Interviewer: A phenylalanine on a helix stands out in this site on a DUF2087 domain-containing protein from Chloroflexota.

The target sequence is: MRVVSLEINPSYYRKLFAQWTSNHPSLPEFPEDQKQRLVALHFVMMAFEEGVDYSEEDLNQGIRDRNLFATDHVQIRLSLINNGFLIQIKGSGTDSYRPSRLYLNKANWDPSIPGIS

The starting nanobody is: EVQLVESGGGVVQPGRSLRLSCAASGFTFSGYLMHWVRQAPGKGLEWIGNILFDVPPNYNPSLKSLVTISRDDSTNTLYLQMNSLRAEDTAIYYCARINYGPLSKDSGYWGKGTLVTVSS

Folding the sequences together gives this model.
């Protein structure tokens, strides 16, 4: 039996970002809650275009540019890979990283949320 | 390349209102946290507030009653409304795209600033 346990609606989404941006210049800790973490990682993924393979350097810069948290970009990159947001593609000399939208299956996202449609 | 251009500054009498604009280009404006920061003569940078998406803005508590931040994503423009201006509000006003770190013009992307002088 398959159960979809997470609903992400616009009011929940906006509440999270209001909370996460409220203490500038102090940055919040990366969320421990699974649902909040999913939203936070989705926000980072909005830096990356579908169908583009990124070098590690460009990927890390995209992560830093959208990171709202005190958590280091390396830890965020590992979380993205381990949770199916990024696919690491082995190359003959260096690796590249491909954004994946499969993570969207982990919740019911309202279509009006940025980056969903 | 990221560009931020402030406008709307000038000389204004105490008690008056002023709206500053920031025209953004070179990035997907709607997806980024945007800030207003000011610097009074001889002083350090003072954070005014920020805004992300259509989420309610956050403000420096000491300025909250005097300012309103808004954005228009269809025109890639950030706004700062200032009311009941005082001489102490004389400063260079900057818009900035800052995600992390202490307030510094060396981090993030900053406009050139627009000067507001509150003087009779």
């Amino acid at each position: 039996m398959r159960v979809v346990s997470l609903e992400i609606n616009p009011s929940y989404y906006r509440k999270l970002f209001a909370q996460w941006t409220s203490n500038h210049p102090s940055l919040p800790e990366f969320p421990e809650d699974q649902k909040q973490r999913l939203v936070a990682l989705h926000f980072v993924m909005m830096a990356f275009e579908e169908g583009v393979d990124y070098s590690e350097e460009d990927l890390n810069q995209g992560i830093r540019d959208r990171n709202l948290f005190a958590t280091d970009h390396v830890q965020i990159r590992l979380s993205l890979i381990n949770n199916g947001f990024l696919i690491q593609i082995k190359g003959s000399g260096t690796d590249s990283y491909r954004p994946s939208r499969l993570y969207l299956n982990k919740a019911n996202w309202d279509p009006s949320i940025p980056g969903i449609s | 390349e990221v560009q931020l251009v402030e406008s709307g500054g000038g000389v204004v009498q105490p008690g008056r209102s002023l709206r500053l604009s920031c025209a953004a280009s070179g990035f997907t404006f709607s997806g980024y946290l945007m800030h207003w920061v000011r610097q009074a003569p001889g002083k350090g940078l003072e954070w005014i507030g920020n805004i992300l998406f259509d989420v309610p803005p956050n403000y420096n508590p000491s300025l909250k009653s005097l300012v309103t931040i808004s954005r228009d994503d269809s025109t890639n423009t950030l706004y700062l409304q200032m009311n009941s201006l005082r001489a102490e509000d004389t400063a260079i006003y900057y818009c900035a795209r800052i995600n992390y770190g202490p307030l510094s013009k060396d981090s993030g992307y900053w406009g050139k600033g627009t000067l507001v002088t509150v003087s009779s």

How do they meet?

Designer: That phenylalanine, target F17, lies against L52, F53 and V55 in the binder's CDR2 loop. CDR1 reaches target T21, H24 and R66, and CDR3 meets target L27 and D65. Numbering runs sequentially along each chain, without an antibody scheme. All structures and outcomes here are computed predictions, untested by experiment.

Interviewer: Would a variant with L to I at position 52, V to D at 55 and L to T at 103 bind better or worse than the start?

Designer: Far worse, by prediction, with no reliable placement on the target. Binder L52 originally rests against target F17 and F43, and V55 against target R14, F17 and A18. Aspartate may be costly to bury there, though the three substitutions can't be separated.

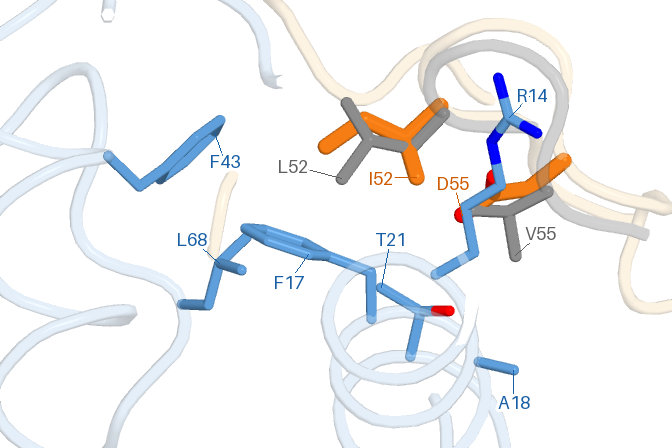
L to I at 52 and V to D at 55, with old side chains gray, new ones orange, and target residues including F17 and F43 blue. Here and below, any dashes link polar atoms that lie close in one sampled model; the text follows the consensus of the predictions, so the two can differ.

Interviewer: What happens with G to E at position 31, V to K at 55 and N to Q at 58?

Designer: Predicted binding drops sharply, and the new contacts are uncertain. Binder N58 starts out hydrogen-bonded to the backbone and side chain of target T21. A longer glutamine could spoil that geometry, and the added charges may also contribute.

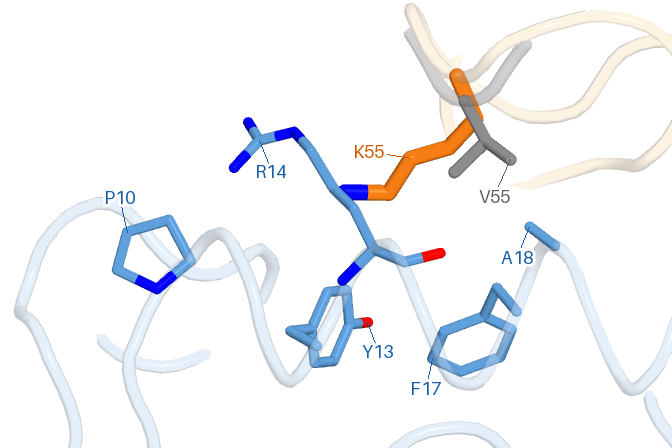
V to K at 55 near target R14, F17 and A18, with the variant laid onto the earlier design's pose.

Interviewer: Is N to P at position 50 with F to H at 53 an upgrade?

Designer: No, a large predicted downgrade, without a dependable complex. Proline can't supply the hydrogen bond from binder N50 to the backbone of target T21. Histidine is probably too polar to replace F53 among target Y13, F17, F43 and P114.

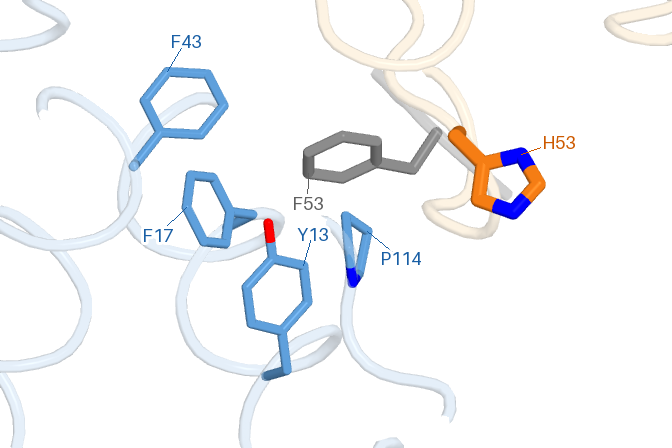
F to H at 53 beside target Y13, F17, F43 and P114.

Interviewer: In CDR3, is R to L at position 97 with N to D at 99 better or worse?

Designer: Much worse in the prediction, and the binder's placement is unclear. Both original residues lie by target D65, with N99 hydrogen-bonding to its backbone. Removing a positive charge and adding a negative one beside that aspartate plausibly causes repulsion.

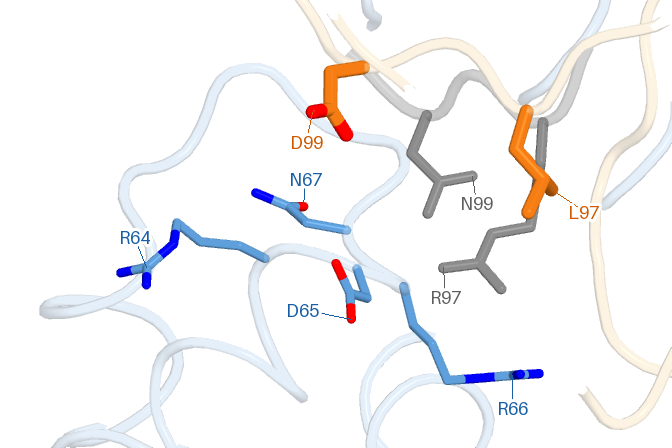
R to L at 97 and N to D at 99 near target D65, with the variant laid onto the earlier design's pose.

Interviewer: What does V to R at position 55 with I to T at 98 do to binding?

Designer: It is expected to fall steeply, and no trustworthy arrangement emerges. Binder I98 has no consistent target contact, though it might support its loop. The more direct suspect is a long, charged arginine replacing valine beside target R14.

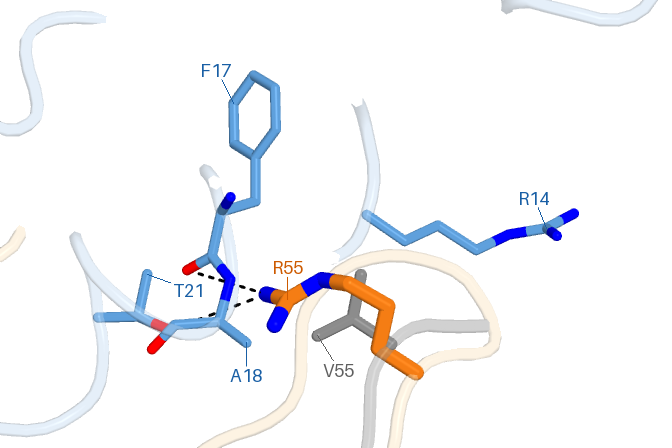
V to R at 55 near target R14, F17 and A18.

Interviewer: Does L to R at position 33 with Y to M at 100 improve things?

Designer: No, it is a major computed downgrade, with the interface unresolved. In the start, binder L33 leans on target T21 and binder Y100 on target L27. Either a buried charge or the loss of the ring could disturb that packing.

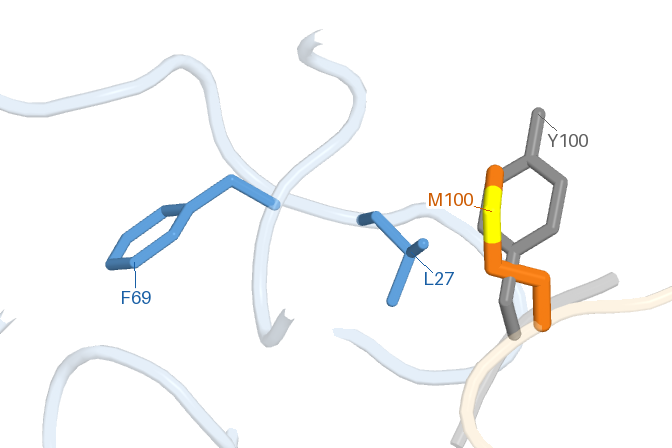
Y to M at 100 beside target L27 and F69.

Interviewer: Better or worse with F to I at position 53 and N to Y at 99?

Designer: Far worse, as modelled, with no credible docking. Isoleucine stays hydrophobic but lacks the ring that meets the target's aromatic cluster. Tyrosine may be too large to reproduce asparagine's hydrogen bond to target D65.

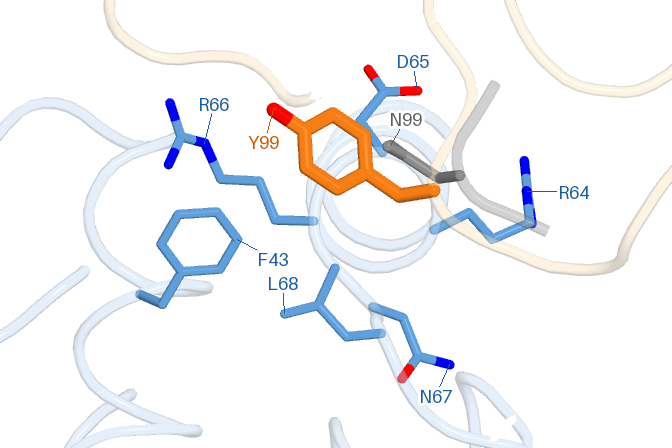
N to Y at 99 near target R64, D65 and L68.

Interviewer: Suppose I introduce L to H at position 52, F to V at 53 and N to L at 99. What happens?

Designer: Predicted binding decreases greatly, leaving no clear new contacts. The binder pair covering target F17 and F43 becomes more polar at 52 and smaller at 53, while leucine's side chain can't hydrogen-bond to target D65. Any of these could matter.

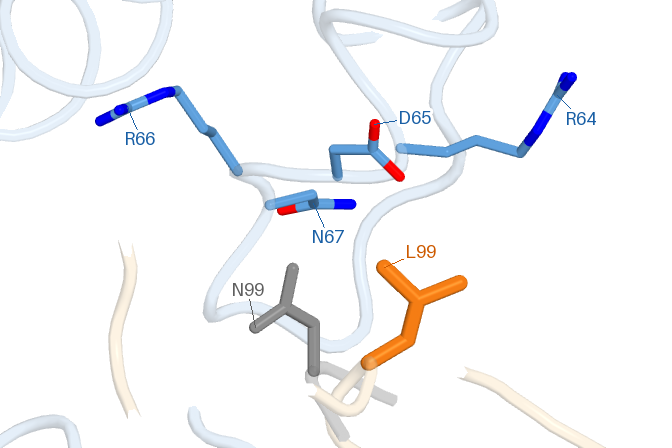
N to L at 99 beside target R64, D65 and R66.

Interviewer: Is N to L at position 58 with N to Y at 99 an upgrade?

Designer: No, a severe predicted downgrade with no settled placement, so the start remains the best design so far. The original asparagines hydrogen-bond to target T21 and D65 respectively, and these bulkier replacements probably can't preserve that pattern.

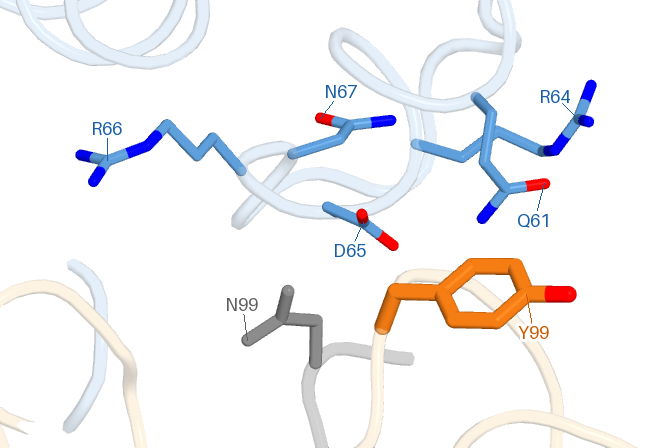
N to Y at 99 near target Q61, R64 and D65.

Interviewer: Would N to R at position 99 with Y to P at 100 bind better or worse?

Designer: Better, by prediction, and both carry forward. Binder R99 trades asparagine's contact with target D65 for packing against target L27 and hydrogen bonds to the backbones of N67 and F69. Binder P100 meets target L27 and L68, and its backbone hydrogen-bonds to target H24, which binder L103 now rests against. Proline may stiffen the loop in a useful shape while arginine adds reach.

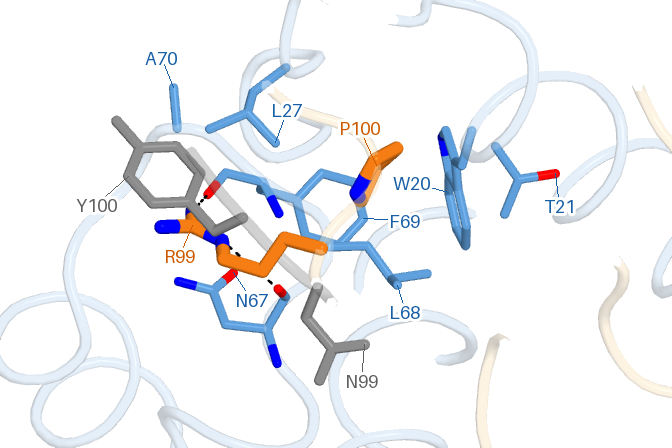
N to R at 99 and Y to P at 100 near target L27, N67 and F69, with the old binder laid onto the new pose.

Interviewer: On that design, what follows from V to L at position 55 and P to A at 56?

Designer: Predicted binding increases, making this the best design so far. Binder L55 keeps target R14 and F17 but loses A18, and position 56 has no consistent contact either way. Binder L33 and H35 pick up packing against target L68 and H24. However, binder N50 and R99 lose hydrogen bonds to target T21 and N67, and R99 approaches the target's like-charged R64. These mixed changes don't clearly explain the gain.

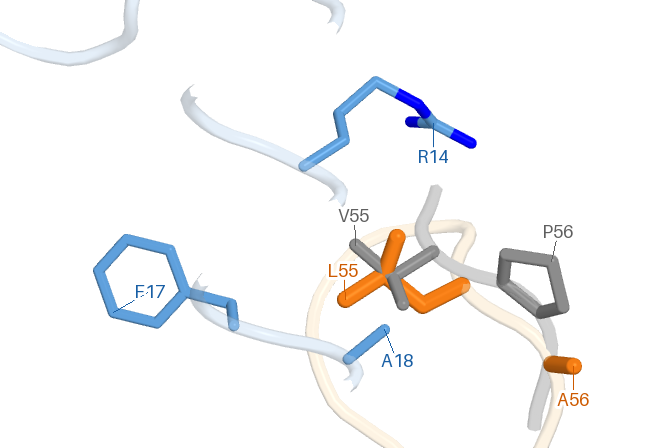
V to L at 55 and P to A at 56 near target R14, F17 and A18.

Interviewer: In CDR1, is G to N at position 31 with Y to Q at 32 a step up?

Designer: No, a long step down in predicted binding. Binder N31 adds contact with target M46 and a hydrogen bond to target R66. But Q32 only grazes target D65 and R66, where tyrosine lies snugly, and binder R99 loses its packing against target R64. Losing the broad ring may outweigh the additions.

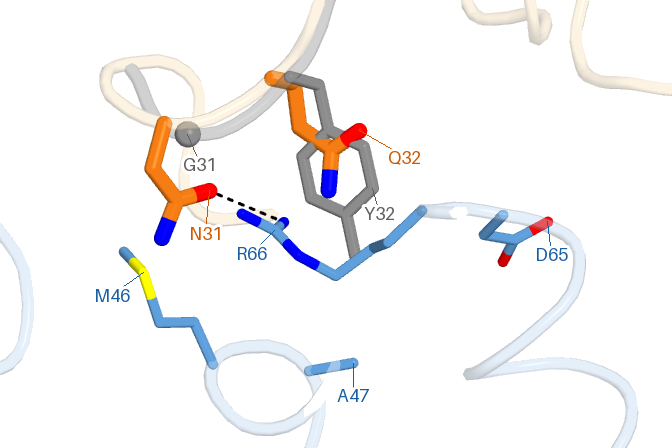
G to N at 31 and Y to Q at 32 beside target M46, D65 and R66.

Interviewer: Better or worse with G to L at position 31, R to H at 99 and L to F at 103?

Designer: Better, as computed, and all three are kept. Binder L31 reaches target M46 while retaining the backbone hydrogen bond to target R66. Before this change, binder R99 lies against target R64 and D65, salt-bridging the latter. H99 keeps that packing and hydrogen-bonds to D65, perhaps easing repulsion from R64. Binder F103 only brushes target P25, and binder N50 regains its bond to target T21.

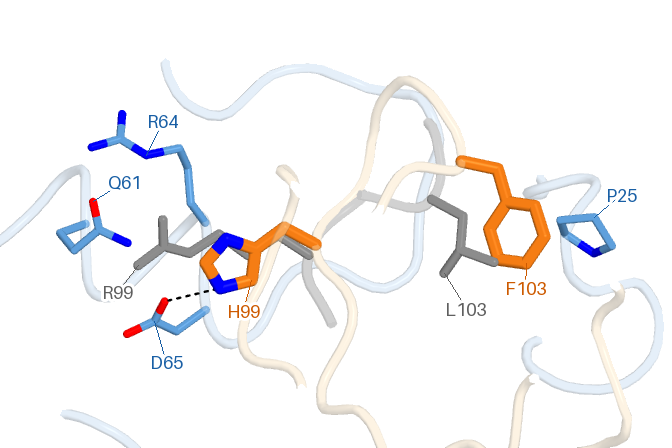
R to H at 99 and L to F at 103 near target P25, R64 and D65.

Interviewer: What happens with H to Y at position 35 and L to Q at 55?

Designer: Expected binding decreases. Binder Y35 makes less contact with target H24 than histidine does, and Q55 keeps target R14 but loses F17, consistent with a polar amide suiting that ring poorly. Binder H99 also loses its hydrogen bond to target D65.

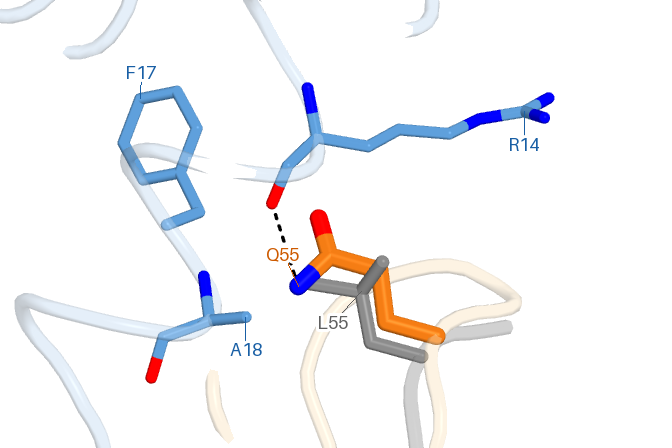
L to Q at 55 beside target R14, F17 and A18.

Interviewer: Is Y to E at position 32 with P to A at 100 an upgrade?

Designer: No, a large modelled downgrade. Binder E32 forms a salt bridge with target R66 but gives up tyrosine's packing. A100 scarcely reaches target L27, whereas proline fits against both L27 and N67. The charge pair apparently can't repay the lost surface or loop rigidity.

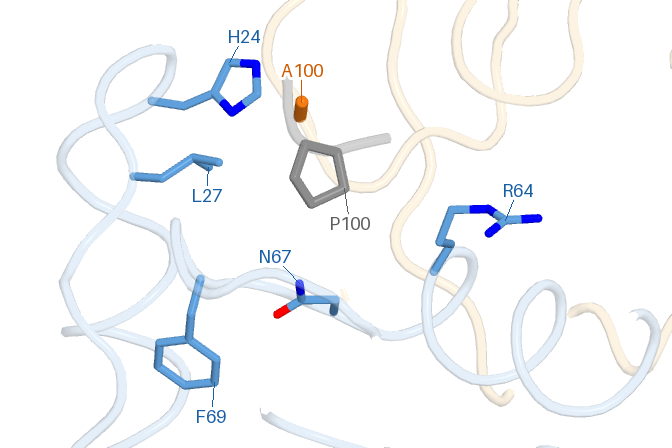
P to A at 100 near target H24, L27 and N67.

Interviewer: Would L to H at position 31 with L to K at 55 do better or worse?

Designer: Far worse, the prediction says. Binder H31 preserves the contacts with target M46 and R66. K55, however, loses leucine's hold on target R14 and F17, and binder F53 leaves target F43. That points toward lysine, possibly repelled by R14, without isolating it.

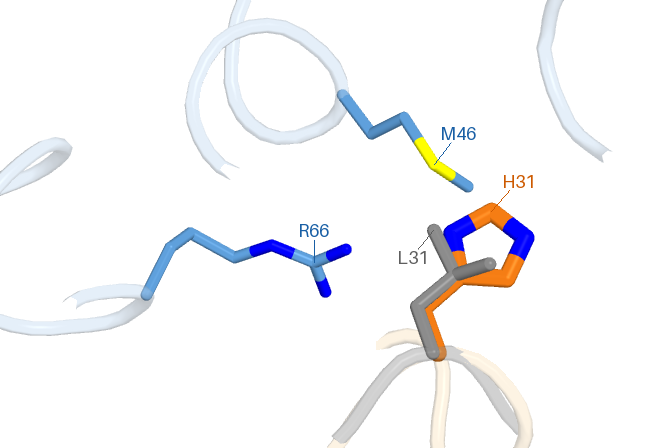
L to H at 31 beside target M46 and R66.

Interviewer: How does binding respond to H to Y at position 35 with I to A at 98?

Designer: It is predicted to decrease. Binder Y35 still rests on target H24, and position 98 swaps a glancing contact with H24 for one with target D65. Binder F53 gains target P114, but H99 and P100 lose target D65 and L27 respectively, suggesting that CDR3 is less well supported.

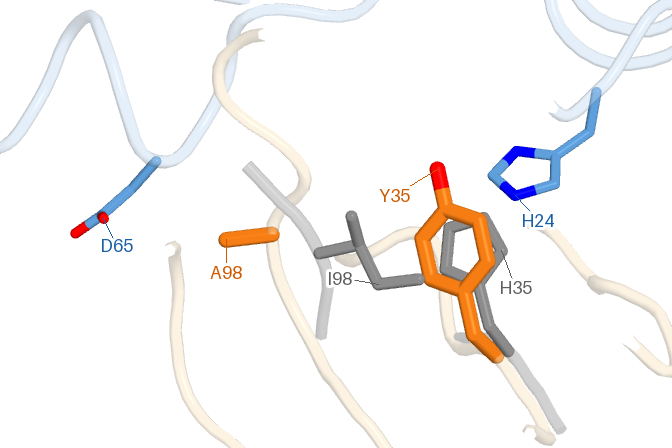
H to Y at 35 and I to A at 98 near target H24 and D65.

Interviewer: Is L to G at position 31 with H to N at 99 an improvement?

Designer: No, a predicted downgrade. The hydrogen bonds to target R66 and D65 survive, but glycine loses target M46, and asparagine lacks histidine's packing against target R64 and D65. Binder L52 also loses target F43. Close packing seems to add something beyond those bonds.

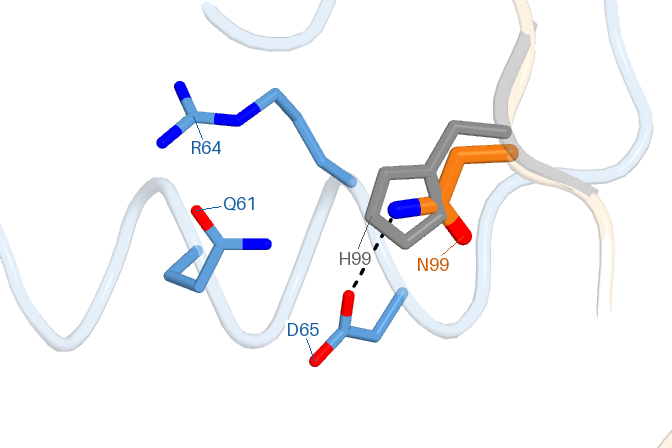
H to N at 99 beside target Q61, R64 and D65.

Interviewer: Which design comes out best overall?

Designer: The one with L31, L55, A56, H99, P100 and F103. It is predicted to bind far better than the start, with a confidently modelled interface.

Its sequence is: EVQLVESGGGVVQPGRSLRLSCAASGFTFSLYLMHWVRQAPGKGLEWIGNILFDLAPNYNPSLKSLVTISRDDSTNTLYLQMNSLRAEDTAIYYCARIHPGPFSKDSGYWGKGTLVTVSS

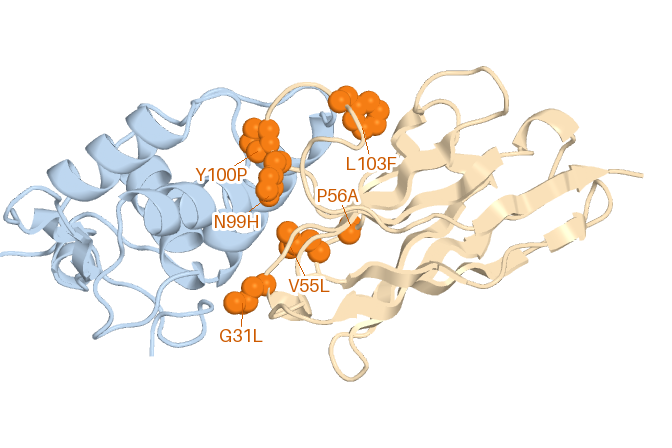
The final complex, with the target pale blue, the binder pale orange and side chains that differ from the start as orange spheres.

Interviewer: What does this target want from a binder?

Designer: The substitutions come in groups, so individual preferences are inferences. The predictions favor a hydrophobic CDR2, with leucines at 52 and 55 and phenylalanine at 53 covering target Y13, F17 and F43. Around it, binder N50 and N58 hydrogen-bond to target T21, and binder D54 pairs with target R14. Binder H35 and framework W47 meet target H24.

In CDR1, they favor leucine at 31 against target M46, an aromatic ring at 32 over target D65 and R66, and leucine at 33 against target T21 and L68. In CDR3, they favor arginine at 97 and histidine at 99 for target D65, followed by proline against target L27.

They disfavor variants that put charged or polar side chains at 55, remove the rings at 32 or 53, place tyrosine at 35, or bring negative charge beside target D65. An added hydrogen bond or salt bridge doesn't rescue the variants that give up close packing.